The target is a DUF2958 domain-containing protein from Streptomyces: MTTRPTVGGSRFPETNREIRGHDFYPPEGILSQIPPLYATEDVPLLDTEVHLHYFAGGMDWYVAELDPESGLAFGWACITDGEWGYFTLPEIEELRIQGLFVIERDLSFGKKRAGDIIRIASTVAPRK

The starting design is a 64-residue minibinder: MTLREQSEAIWEKYGDDLAIFLNRYDRFYRSLNDDEAEEAVEILKEIMEKNGIDFDIVKPFFPR

This is the structural model for those sequences.
Amino acid sequence: MTTRPTVGGSRFPETNREIRGHDFYPPEGILSQIPPLYATEDVPLLDTEVHLHYFAGGMDWYVAELDPESGLAFGWACITDGEWGYFTLPEIEELRIQGLFVIERDLSFGKKRAGDIIRIASTVAPRK
Amino acid sequence: MTLREQSEAIWEKYGDDLAIFLNRYDRFYRSLNDDEAEEAVEILKEIMEKNGIDFDIVKPFFPR
Repeated sequence: MTTRPTVGGSRFPETNREIRGHDFYPPEGILSQIPPLYATEDVPLLDTEVHLHYFAGGMDWYVAELDPESGLAFGWACITDGEWGYFTLPEIEELRIQGLFVIERDLSFGKKRAGDIIRIASTVAPRK
Repeated sequence: MTLREQSEAIWEKYGDDLAIFLNRYDRFYRSLNDDEAEEAVEILKEIMEKNGIDFDIVKPFFPR
């Protein structure tokens, strides 16, 4: 098992930290509670917990599982259409949409069941 | 503070850097109800036009 830490800002580079005005990556206490990839594969999607919320404009990313070493996440994302799938946190951190907008971590977000989030619950979720 | 006063305060504080201003405005906008958000977009348009910035470049990010 590779144990390289990705904790809050100290060893993980950010491209857009200054614009964002806060850390993109969660503190270790939150990070350590997020299940690794595939750990919730037997949990129905609407019953799985989401631990992080990122947003910009009308776009949202919710994280259910995370590999902290690579930043690969499984969760629900909506750029134009909402769907469950995989995305990497470093890729969304470095986005600069139209050269202006960055993706922000929702600092008020608390862990909750995916089915309690209306946008997620409204998704027709075929198995991917 | 009124919605206009809040909007103008964000511009006063961050207006030297358009990207920072817009991201702070987006954060502010997301906290608003539908009626407030509609007004906030109109105020944003006024601020941007007064300062010679084309509002159409950001319009898709403020859909209400």

The site is mostly loops. It includes a hydrophobic patch at target L100 and F101, exposed backbone around target I19, R20 and G57, and the acidic target residues D60 and E104. The binder meets it mainly with helix 2, supported by helix 4. Every structure and binding effect here is computed, not measured.

Round 1. Do the binder mutations R24K and R27K together favour or disfavour binding?

Result: They strongly disfavour predicted binding. In the starting design, these helix 2 arginines hydrogen-bond to target backbone, R24 at I19 and R20, and R27 at R20. Binder R27 also forms a salt bridge with target E104. The variant has no reliable pose, perhaps because lysine keeps the charge but lacks arginine's reach and broad hydrogen-bonding head.

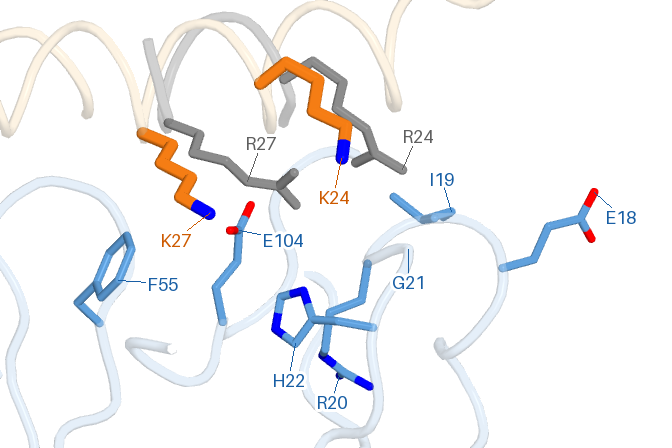
Binder R24K and R27K near target I19, R20 and E104, with old side chains gray, new ones orange and target residues blue. The close-ups each come from a single predicted structure, whose polar contacts are dashed; the text goes by what most predictions agree on, which may be fewer bonds.

Round 2. Say we engineer in L22K and F61H. Gain, loss, or no real change?

Result: A large predicted loss. Binder L22 in helix 2 rests on target L100 and F101, while F61 in helix 4 covers target I97, Q98 and F101. No convincing complex emerges, and polar replacements probably suit this greasy surface poorly.

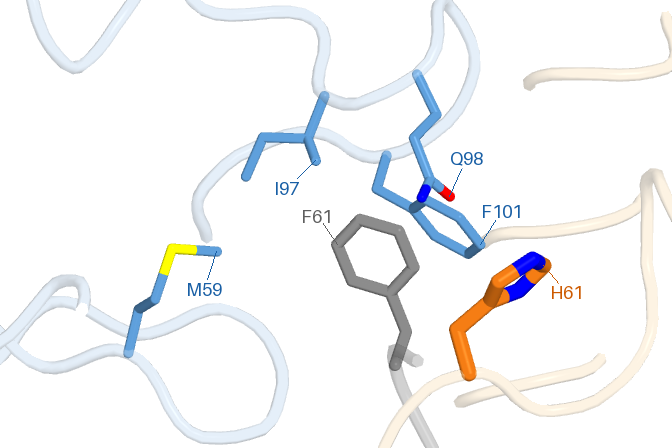
Binder F61H beside target I97, Q98 and F101.

Round 3. Do L22N and R27K improve complementarity with the target?

Result: No, modelled binding worsens sharply. The binder cannot be placed with confidence. Asparagine puts an amide where leucine met the hydrophobic patch, and lysine may not reproduce R27's bonds. Either could be responsible.

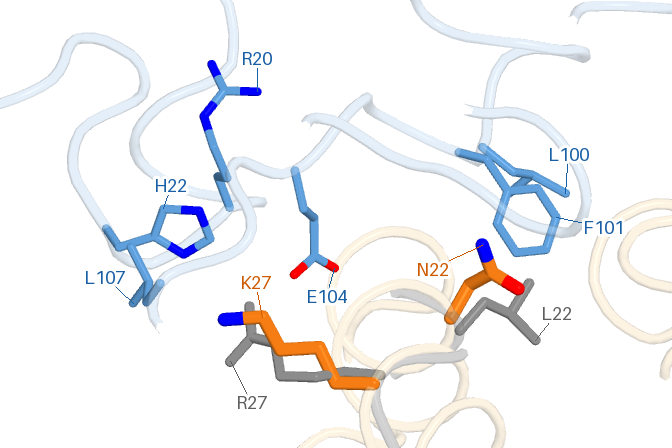
Binder L22N and R27K, laid onto the earlier design's pose, near target R20, L100, F101 and E104.

Round 4. Does L22A favour or disfavour binding?

Result: It favours predicted binding and becomes the current lead. Alanine gives up target L100 but keeps target F101. Binder D26 now also meets that ring, and binder F61 trades target Q98 for A56 and G57. A smaller, still nonpolar side chain may let the binder settle more snugly.

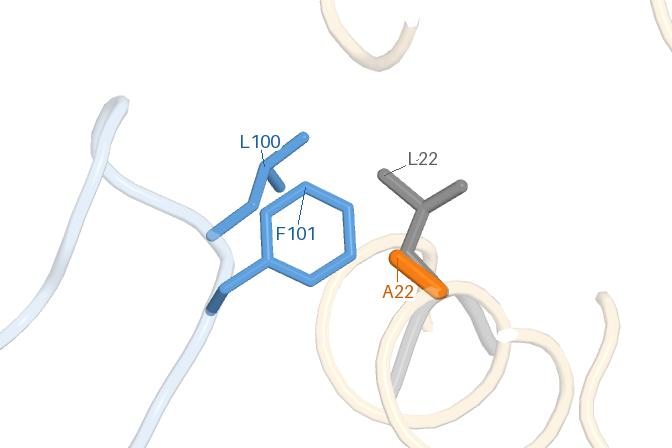
Binder L22A next to target L100 and F101.

Round 5. Suppose we add R24Y and V58Y. Does binding gain, lose or hold steady?

Result: A heavy loss is predicted, with no dependable pose. Tyrosine is unlikely to replace R24's bonds to target backbone, and it may be too bulky where V58, in helix 4, sits against target F101.

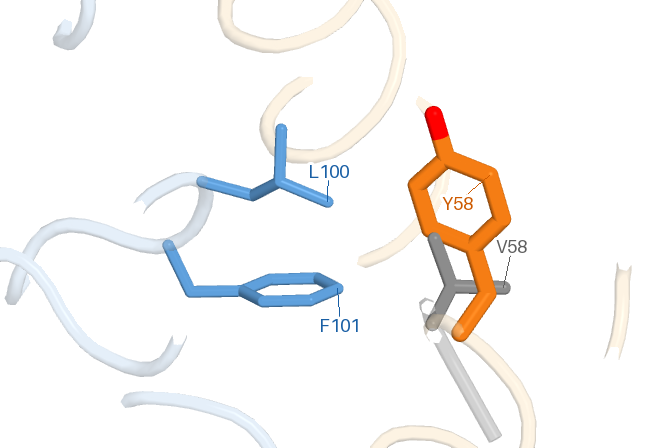
Binder V58Y beside target L100 and F101.

Round 6. Do A22Y and R24T make a better fit?

Result: No, computed binding is far worse, and the pose is uncertain. A large ring replaces the methyl group that touched target F101, inviting crowding. Threonine is probably too short to reach the backbone that R24 held.

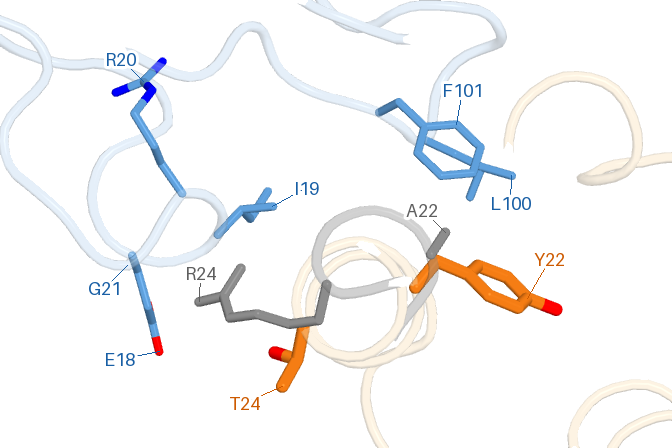
Binder A22Y and R24T near target I19, R20, L100 and F101.

Round 7. Do N23V and V58W help or hinder binding?

Result: They hinder predicted binding. Binder N23, in helix 2, lies against target I19 and F101 and hydrogen-bonds to the backbone of target L100 and V102. Valine has no amide and only grazes the site. Binder R24 and D26 lose their bonds to target backbone too. Tryptophan adds target L100 to the F101 contact, and binder I20 presses closer to target I19, apparently without compensating.

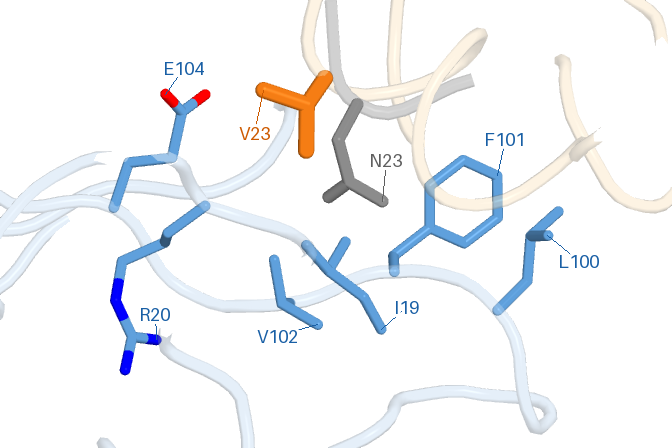
Binder N23V among target I19, L100, F101 and V102.

Round 8. Say we introduce I20T and F62Y. Gain, loss, or no real change?

Result: A predicted loss. Position 20, in helix 2, only brushes the target with either residue. In the binder's closing loop, F62 leans on target F101, whereas the more polar tyrosine finds no stable partner. Binder R24 swaps its bond to target R20 for one to target E18, and binder D26 releases target G57, suggesting a shifted fit.

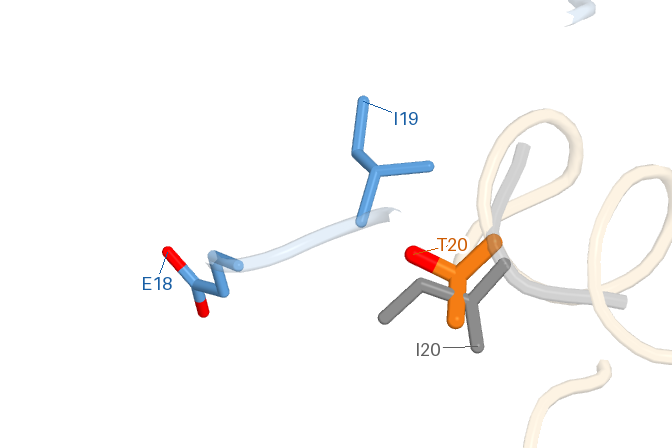
Binder I20T near target E18 and I19.

Round 9. Do L18Q and P60L improve complementarity?

Result: No, predicted binding is about the same, so the current lead stays. In helix 2, glutamine loosens L18's contact with target L100. In helix 4, leucine skims target Q98 just as proline did. Both positions seem peripheral.

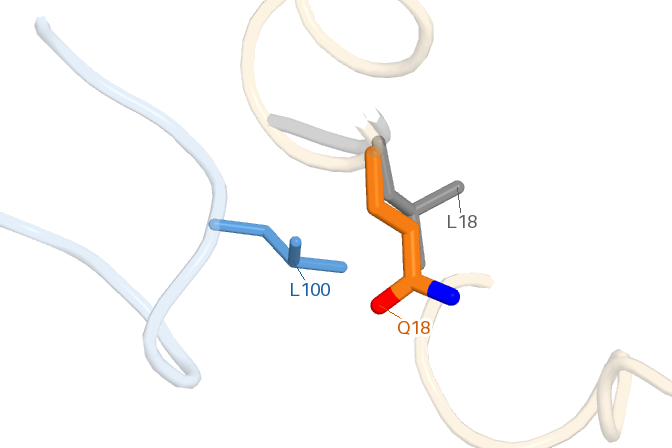
Binder L18Q beside target L100.

Round 10. Do R24K and I57V favour or disfavour binding?

Result: They strongly disfavour it in the model. Valine preserves the helix 4 contact with target L100, but lysine loses R24's backbone bonds and scarcely reaches target R20. That makes R24K the likelier culprit. Easing a close approach between the like charges of binder D26 and target E104 does not rescue the variant.

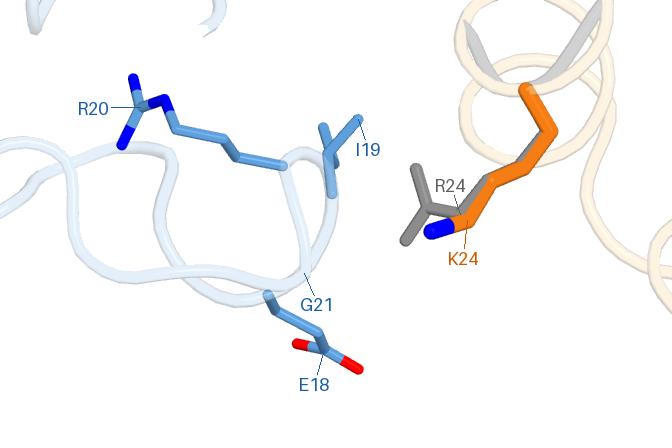
Binder R24K near target E18, I19, R20 and G21.

Round 11. Suppose we make F61V and P63R. Does binding gain, lose or hold steady?

Result: A predicted gain, and this becomes the current lead. Valine keeps target F101 but drops phenylalanine's contacts with target A56, G57 and I97. Position 63, in the closing loop, has no lasting target contact before or after. The contacts do not explain the gain, and neither mutation can take the credit alone.

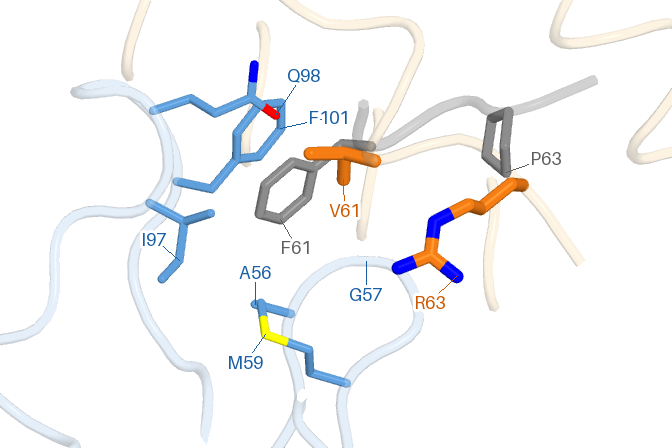
Binder F61V and P63R, with target A56, G57, I97 and F101.

Round 12. Do N23I and R30E make a better fit?

Result: No, expected binding falls steeply, and no trustworthy pose remains. Isoleucine cannot make N23's side-chain hydrogen bonds. Binder R30, in helix 2, rests on target F55, bonds to target G57's backbone and pairs with target D60, so glutamate would turn an attraction into a repulsion.

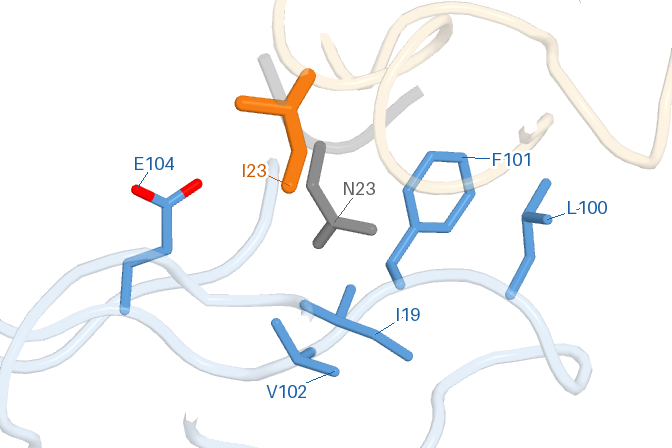
Binder N23I near target I19, L100 and V102.

Round 13. Do R27S and V58A help or hinder binding?

Result: They greatly hinder predicted binding. Serine hydrogen-bonds to target E104, but the salt bridge and the bond to target R20's backbone are gone. Alanine still touches target F101, with less surface to offer. A neutral hydrogen bond looks like a poor substitute for arginine, though both mutations may contribute.

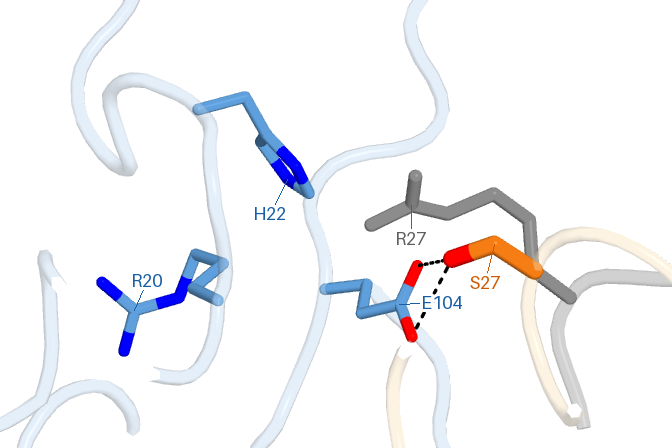
Binder R27S beside target R20, H22 and E104.

Round 14. Say we engineer in V61L. Gain, loss, or no real change?

Result: A large predicted loss. Leucine keeps target F101 and extends to target I97 and Q98, much as the starting phenylalanine did. Those extra contacts do not account for the drop, but they show that touching more of the target need not help.

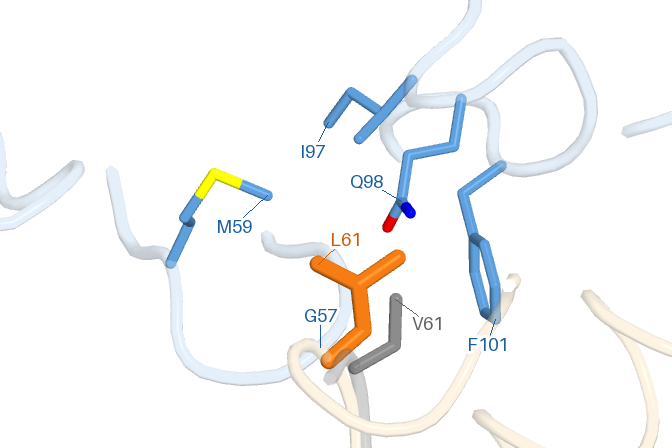
Binder V61L against target I97, Q98 and F101.

Round 15. Do L18I and R27Y improve complementarity?

Result: No, modelled binding is much worse. Tyrosine lies against target H22, F55 and E104 and bonds to target L107's backbone, but forfeits R27's salt bridge and its bond to target R20. Binder residues 18 and 57 both leave target L100, although A22 reaches it, and binder D26 loses target G57. The new packing apparently cannot cover these losses.

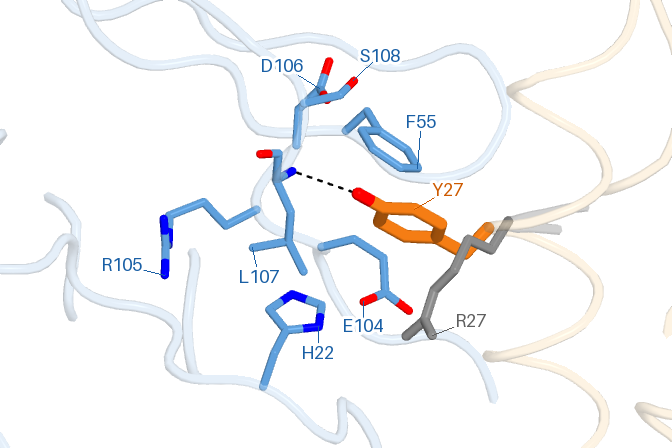
Binder R27Y among target H22, F55, E104 and L107.

Round 16. Do Y29W and P60E favour or disfavour binding?

Result: They favour predicted binding, and both are kept. Binder Y29, in helix 2, had no consistent contact, while tryptophan lies on target G57 and G58, whose lack of side chains leaves backbone open to a broad ring. Glutamate, like proline, only skims target Q98. Binder I20 firms up against target I19, though binder R30 nears the like-charged target R119. Tryptophan is the more plausible contributor, but it is not tested alone.

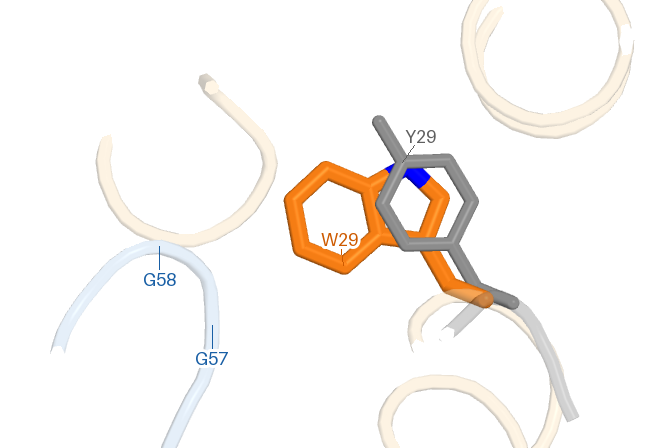
Binder Y29W over target G57 and G58.

The best design carries L22A, Y29W, P60E, F61V and P63R. It has a confidently modelled interface and is predicted to bind far better than the start: MTLREQSEAIWEKYGDDLAIFANRYDRFWRSLNDDEAEEAVEILKEIMEKNGIDFDIVKEVFRR

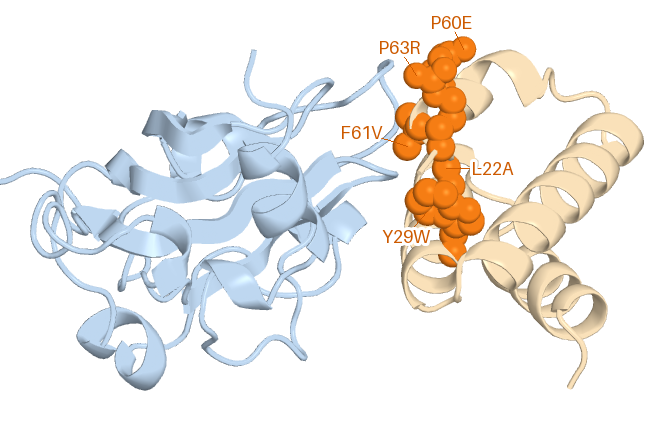
The final complex, with the target pale blue, the binder pale orange and side chains that differ from the start as orange spheres.

For this target, the predictions favour a polar core on binder helix 2. N23 bonds to the backbone of target L100 and V102, and R24 to that of target I19. R27 and R30 pair with target E104 and D60 while also gripping backbone, and D26 bonds to target G57. Every variant replacing N23 or one of these arginines fares worse, even with lysine, although each carries a second mutation.

Around target F101, the predictions favour compact nonpolar side chains at binder positions 22, 58 and 61: alanine, valine and valine. Binder F62 completes that cluster, I57 covers target L100, and W29 appears to suit target G57 and G58. Binder positions 18 and 60 look more forgiving. The predictions argue against polar or bulky residues at binder position 22, large rings at 58, leucine at 61, and trading the polar core for extra packing.